# Mutating a nanobody against a Cro/C1-type HTH protein

The target is a Cro/C1-type HTH DNA-binding domain protein.

Target sequence: MMIVCKLGNILKRRGIKVSTLARGTGISRTTITSLVRGHSNGVQYDTLSSLCKYLNVSIDMIFEEVDTSNAISVEKLIRELIDNSHYANNKVRIKNLNGEEIGIYKFSTLENGDVEITIGNKE

Starting nanobody, numbered sequentially along the chain: EVQLVESGGGLVQTGGSLRLSCTASGSSVDFSYMGWYRQVPGTQYELVAGITRPGIAIYEDSVKGRFTISRDNAKNTLYLQMNSLKPEDTGMYYCAGDERNKPEPSWGQGTQVTVSS

The predicted pose of the binder on its target:
């Protein structure tokens, strides 16, 4: 179970610059950049309130709980890959929360028939 | 299915004005955020102005003071009043809206704005 900050996604989707957000909310550029890059371990309540009000989003749009304990079906994964790729030869890239690219080490079949994907850090 | 339809584009001389409109057609949709975007040839689109449902407006620096964004929530219509137009404002203008619980915004087809010297 992990919490992911989606502020960067909101800004990118809406075309809002960090400088514009900082001016509109009064939040420092350093604080906003830290949240966007996922380098922050927390956020003050006043900061969160200002972001929600200015952007007209609820807290769940800014922070998402990622359920890493729940597997997705093979069918759902295939559907997402097809829906999000332009060509079959496009590559799948995996990044951790710090933006570091992580390699796919191996695929395994578990006793119950589930597929396990083992990932590791790039050297 | 929701469709966004822009209107009000056209050819205008430097210093002139245009008023763009964007109306959602189809089923009633409550956009939490709507915006006007423009694309000049050879570039990515950029935000011109955005407005939240409660009315907080956001402007790109180059249009601040010249453009006014507004929305009529009852008519599901977005407006952009463009005054003191410059040749640099020439481009294709798109309306977009964020729908609650959707991962991607809804986009219009665009309306051309051309500012002659």

Every structure here, and every gain, loss or neutral effect, is computed rather than measured.

1. Tyr33→Trp/Thr52→Pro in the starting nanobody, our first template, makes predicted binding much weaker. In the template, Tyr33 of CDR1 rests against target Arg14, and Thr52 of CDR2 against target Asn56. The candidate has no reliable bound arrangement to inspect. The larger indole may not fit, or proline may distort CDR2, but the two effects cannot be separated.

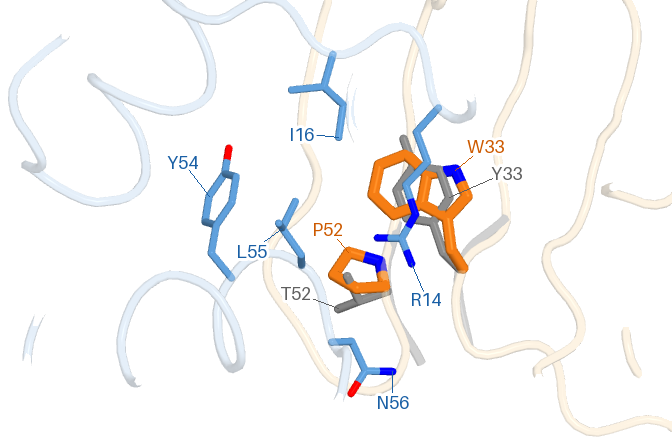
Tyr33→Trp/Thr52→Pro overlaid on the template's pose, with old side chains gray, new ones orange and target residues, including Arg14 and Asn56, blue. Only one of the repeated predictions is pictured each time, with dashes for its possible hydrogen bonds; the text counts only contacts that most of the models share.

2. With Ile58→Lys in CDR2, computed binding goes down. Isoleucine lies against target Ile16 and Tyr54, whereas lysine only grazes Ile16, suggesting that a charged side chain suits this hydrophobic patch poorly. The binder also shifts, and its framework Tyr37 leaves target Arg14 to hydrogen-bond with the backbone of Arg13.

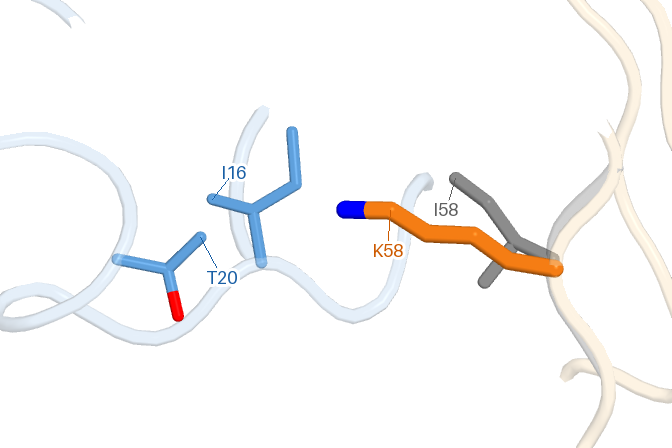
Ile58→Lys near target Ile16 and Thr20, with the template overlaid on the new pose.

3. Tyr33→Glu/Pro105→Trp is computed to be highly unfavorable. The original residues contact target Arg14 and Arg13, respectively, and the candidate cannot be placed with confidence. Glutamate might seem a natural partner for arginine, but it gives up the ring's broad packing surface. The bulky tryptophan in CDR3 could equally be responsible.

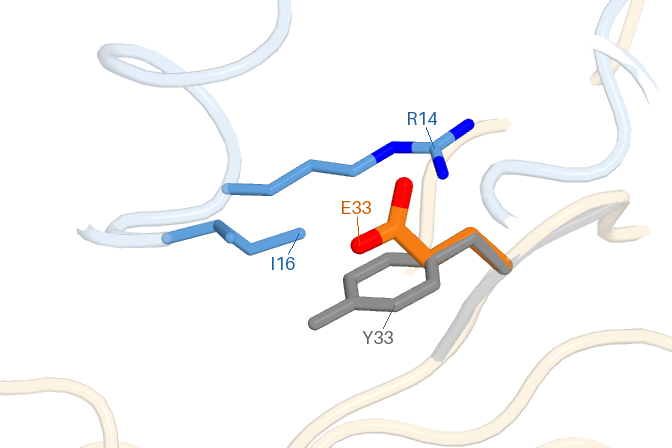
Tyr33→Glu on the template's pose, beside target Arg14 and Ile16.

4. Tyr33→Phe/Pro103→Ser is predicted to boost binding, and this candidate becomes the template. Without its hydroxyl, the ring at 33 keeps target Arg14 and also engages the hydrophobic Ile16. In CDR3, Pro103 hardly reaches target Arg13, while Ser103 makes a backbone hydrogen bond to it. Either change could account for the gain.

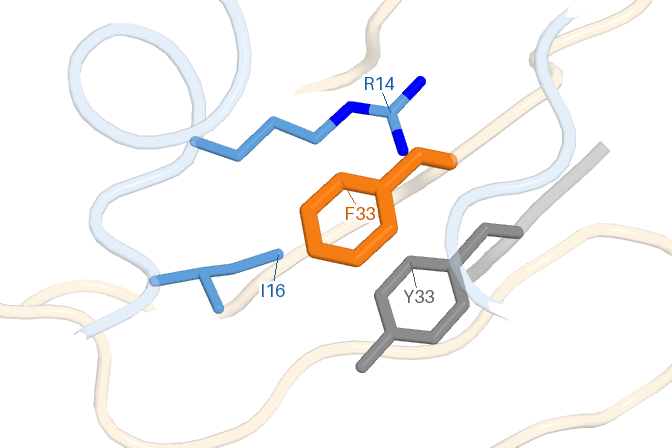
Tyr33→Phe with target Arg14 and Ile16.

5. Pro54→Asn in CDR2 sends computed binding sharply down. Proline sits against target Asn56, and asparagine all but loses that contact. This is a large penalty for one contact, so the rigid proline ring may also help hold the loop in shape.

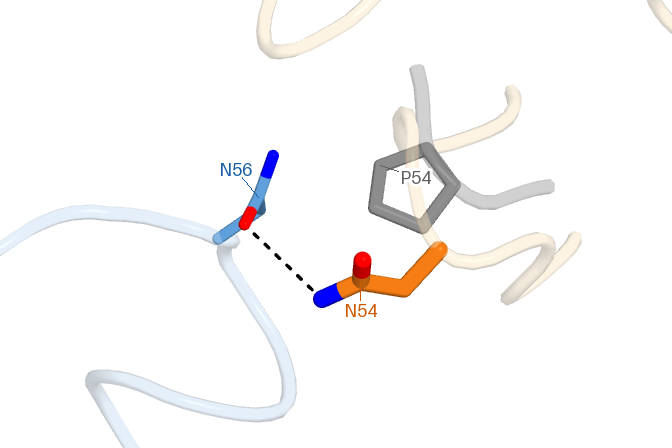
Pro54→Asn beside target Asn56.

6. For Phe33→Gln/Ile56→Gln, predicted binding is far weaker. The template sets Phe33 against target Arg14 and Ile16, and Ile56 of CDR2 against target Tyr54. No dependable complex emerges for the candidate. Flexible, polar amides probably replace this nonpolar packing poorly, though neither mutation is tested alone.

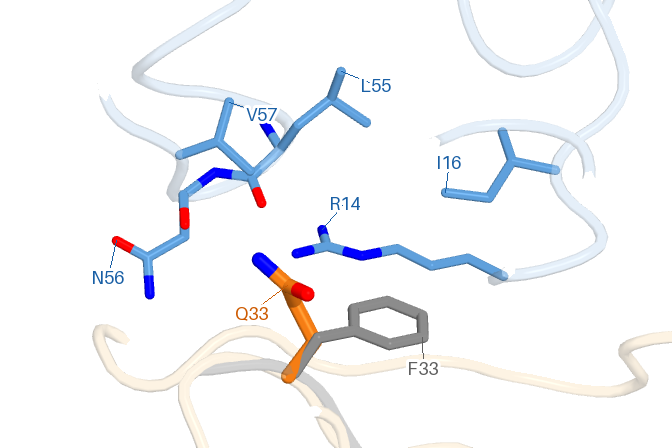
Phe33→Gln on the template's pose, among target residues including Arg14, Ile16 and Leu55.

7. With Pro105→Leu in CDR3, computed binding goes up, and the mutation is carried forward. Proline only brushes target Arg13 in the current template, but leucine packs against it, plausibly along the aliphatic part of the arginine. The gain comes despite the loss of the backbone hydrogen bond from binder Ser103 to the same residue.

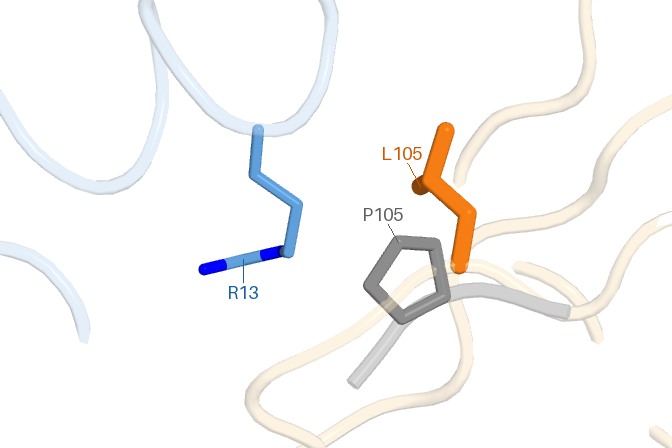
Pro105→Leu next to target Arg13.

8. Pro54→His/Asp98→Tyr is predicted to diminish binding severely. Asp98 in CDR3 forms salt bridges with target Arg13 and Arg14, which a neutral tyrosine cannot do, and Pro54 supplies packing against target Asn56. The candidate's placement is uncertain. Losing the charge is a likely cause, but replacing Pro54 alone is already costly in candidate 5.

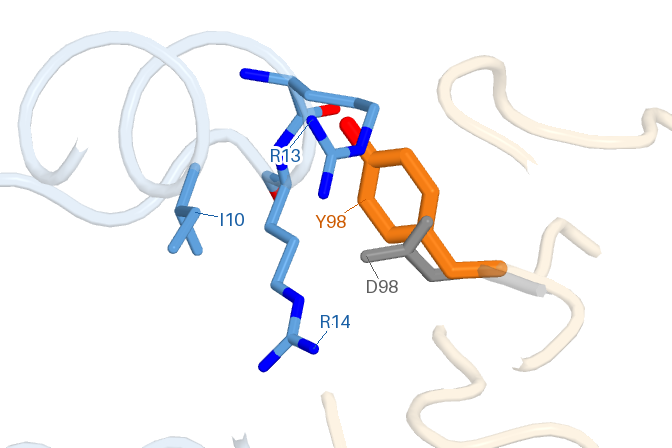
Asp98→Tyr on the template's pose, with target Ile10, Arg13 and Arg14.

9. Ser32→Lys/Asp98→Glu leaves predicted binding about the same, so the template stays. Glutamate preserves both salt bridges and the packing against target Arg13, suggesting that charge matters more than exact length here. In CDR1, Lys32 keeps the backbone hydrogen bond to target Asn56 but loses serine's bond to Arg14. Elsewhere, binder Ser103 regains its bond to target Arg13, while binder Phe33 loses touch with target Ile16.

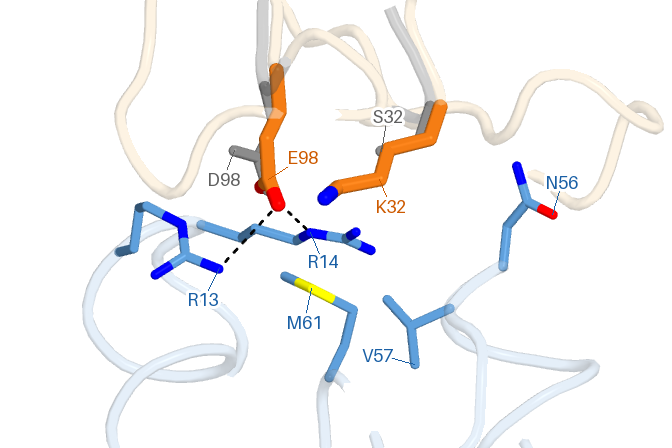
Ser32→Lys/Asp98→Glu with target Arg13, Arg14, Asn56 and Met61.

10. Ser32→Ile/Glu104→Thr is computed to be favorable and gives the new template. Ile32 retains the backbone bond to target Asn56 and trades the hydrogen bond to Arg14 for hydrophobic contact with target Met61. In CDR3, Glu104 holds a negative charge near target Asp83, whereas neutral threonine settles against that residue. Added packing and relieved repulsion may both contribute.

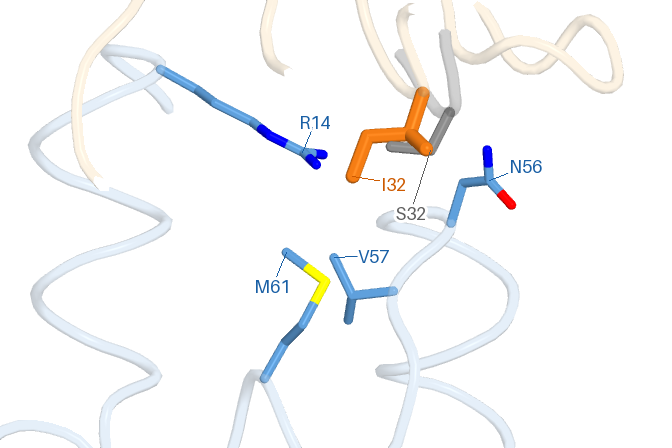
Ser32→Ile with target Arg14, Asn56, Val57 and Met61.

11. After Leu105→Asn, predicted binding is weaker. Asparagine still lies against target Arg13 and even adds a hydrogen bond to its backbone, so the contacts do not explain the loss. Perhaps that bond fails to repay the cost of stripping water from the amide.

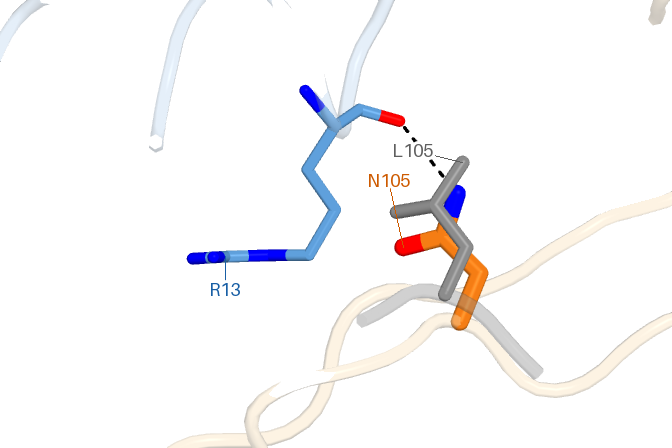
Leu105→Asn beside target Arg13.

12. Asp98→Thr/Arg100→Tyr brings computed binding steeply down. There is no trustworthy model of the complex, but threonine cannot reproduce the salt bridges from Asp98 to target Arg13 and Arg14. Binder Arg100, also in CDR3, merely skims target Ser58 and Met61. That makes the lost acid the likelier culprit, although the new tyrosine may contribute.

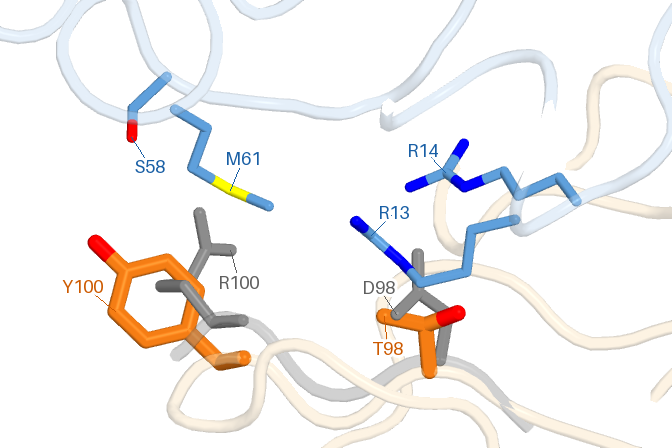
Asp98→Thr/Arg100→Tyr on the template's pose, with target Arg13, Arg14, Ser58 and Met61.

13. Arg100→Pro is computed to be roughly neutral and is not kept. Arginine's marginal contacts with target Ser58 and Met61 give way to an equally marginal one with Met61. The arginine side chain apparently adds little, consistent with that reading of candidate 12.

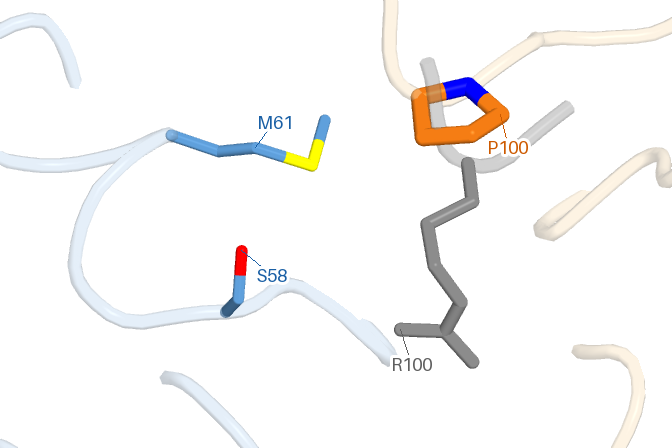
Arg100→Pro near target Ser58 and Met61.

14. With Phe33→Lys/Ile56→Lys, predicted binding is much weaker. The mutations remove the nonpolar side chains that meet target Arg14, Ile16 and Tyr54, and no convincing binding mode is found. Lys33 might also repel Arg14, but neutral glutamines fare badly at these positions too, so lost packing is the simpler inference.

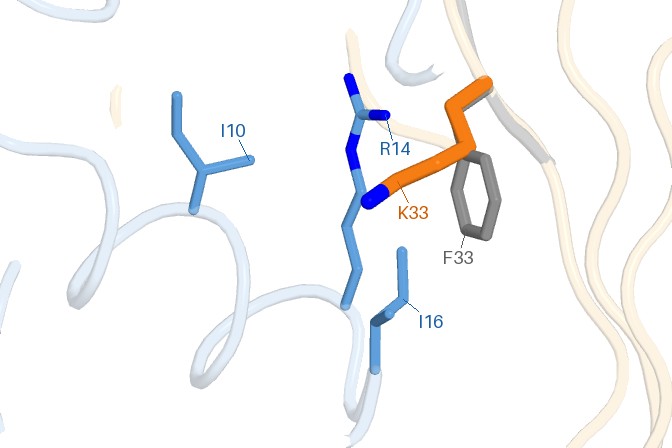
Phe33→Lys on the template's pose, with target Ile10, Arg14 and Ile16.

15. Ile32→Val/Ile58→Thr is predicted to diminish binding. The shorter valine keeps the backbone bond to target Asn56 but no longer packs against Met61. Thr58 exchanges packing against target Ile16 and Tyr54 for a hydrogen bond to Tyr54. Neither that bond nor a new contact between binder Ile56 and target Lys53 appears to make up for the hydrophobic contact lost across the two sites.

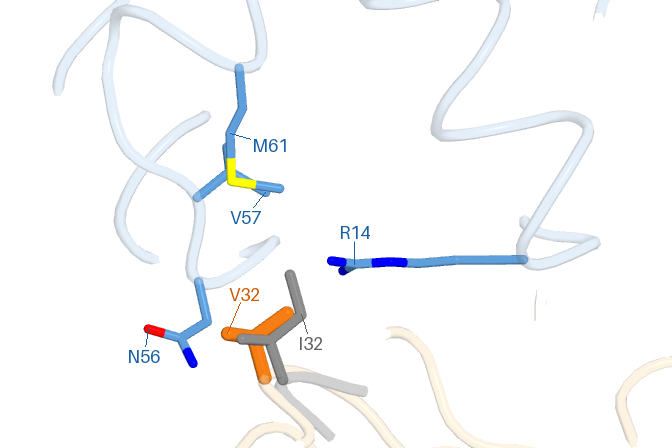
Ile32→Val with target Arg14, Asn56, Val57 and Met61.

16. For Lys102→Ser/Leu105→Met, computed binding is essentially unchanged, and the template stands. Methionine leans against target Arg13 as leucine does, suggesting that either hydrophobic side chain will serve. In the same loop, Ser102 replaces lysine's glancing contact with a backbone hydrogen bond to Arg13, with no evident net benefit.

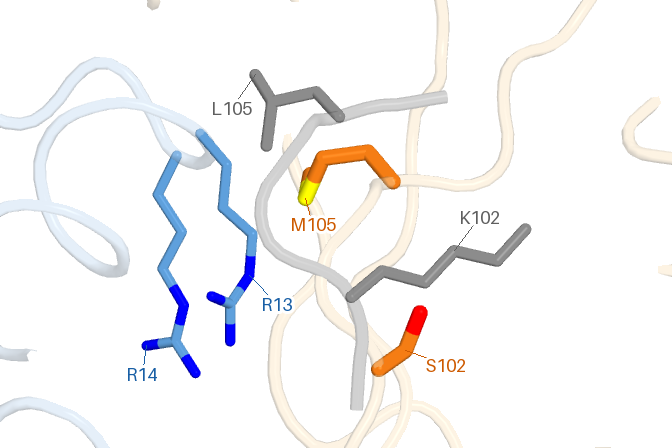
Lys102→Ser/Leu105→Met beside target Arg13 and Arg14.

The best design overall is candidate 10, which carries Ser32→Ile/Tyr33→Phe/Pro103→Ser/Glu104→Thr/Pro105→Leu. Its predicted binding is much stronger than the starting nanobody's, and its interface is modelled with confidence.

Final sequence: EVQLVESGGGLVQTGGSLRLSCTASGSSVDFIFMGWYRQVPGTQYELVAGITRPGIAIYEDSVKGRFTISRDNAKNTLYLQMNSLKPEDTGMYYCAGDERNKSTLSWGQGTQVTVSS

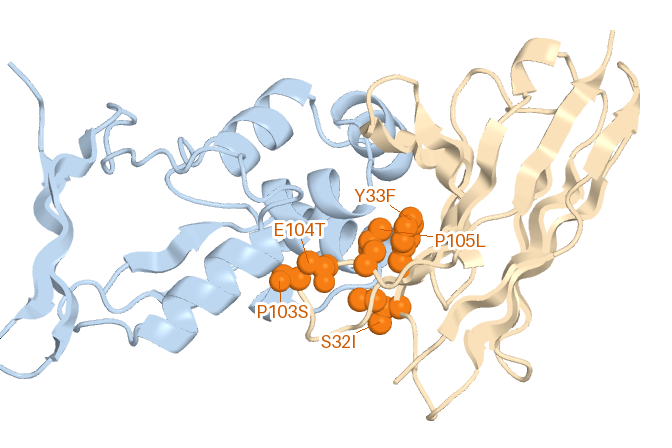
The final complex, with the target pale blue, the binder pale orange and side chains that differ from the start as orange spheres.

The predictions favor a binder that meets target Arg13 and Arg14 with both charge and packing. That means an acid at binder position 98, either Asp or apparently Glu, with Phe at 33 and Leu or Met at 105. They also favor nonpolar contacts nearby: Ile32 against target Met61, Pro54 against target Asn56, Ile56 against target Tyr54, and Ile58 against target Ile16 and Tyr54. Facing target Asp83, the best design has the small, neutral Ser103 and Thr104. Framework Tyr37, Leu47 and Asp61 contact target Arg14, Gly15 and Arg23, respectively, but are never varied.

The changes to avoid, on these predictions, are removing the acid at 98, replacing Pro54, and putting polar or charged side chains in place of the hydrophobic ones at 33, 56, 58 or 105, although the evidence at 33, 56 and 98 comes only from paired mutations. An extra hydrogen bond is not by itself a sign of stronger predicted binding, particularly when it comes at the expense of a hydrophobic side chain.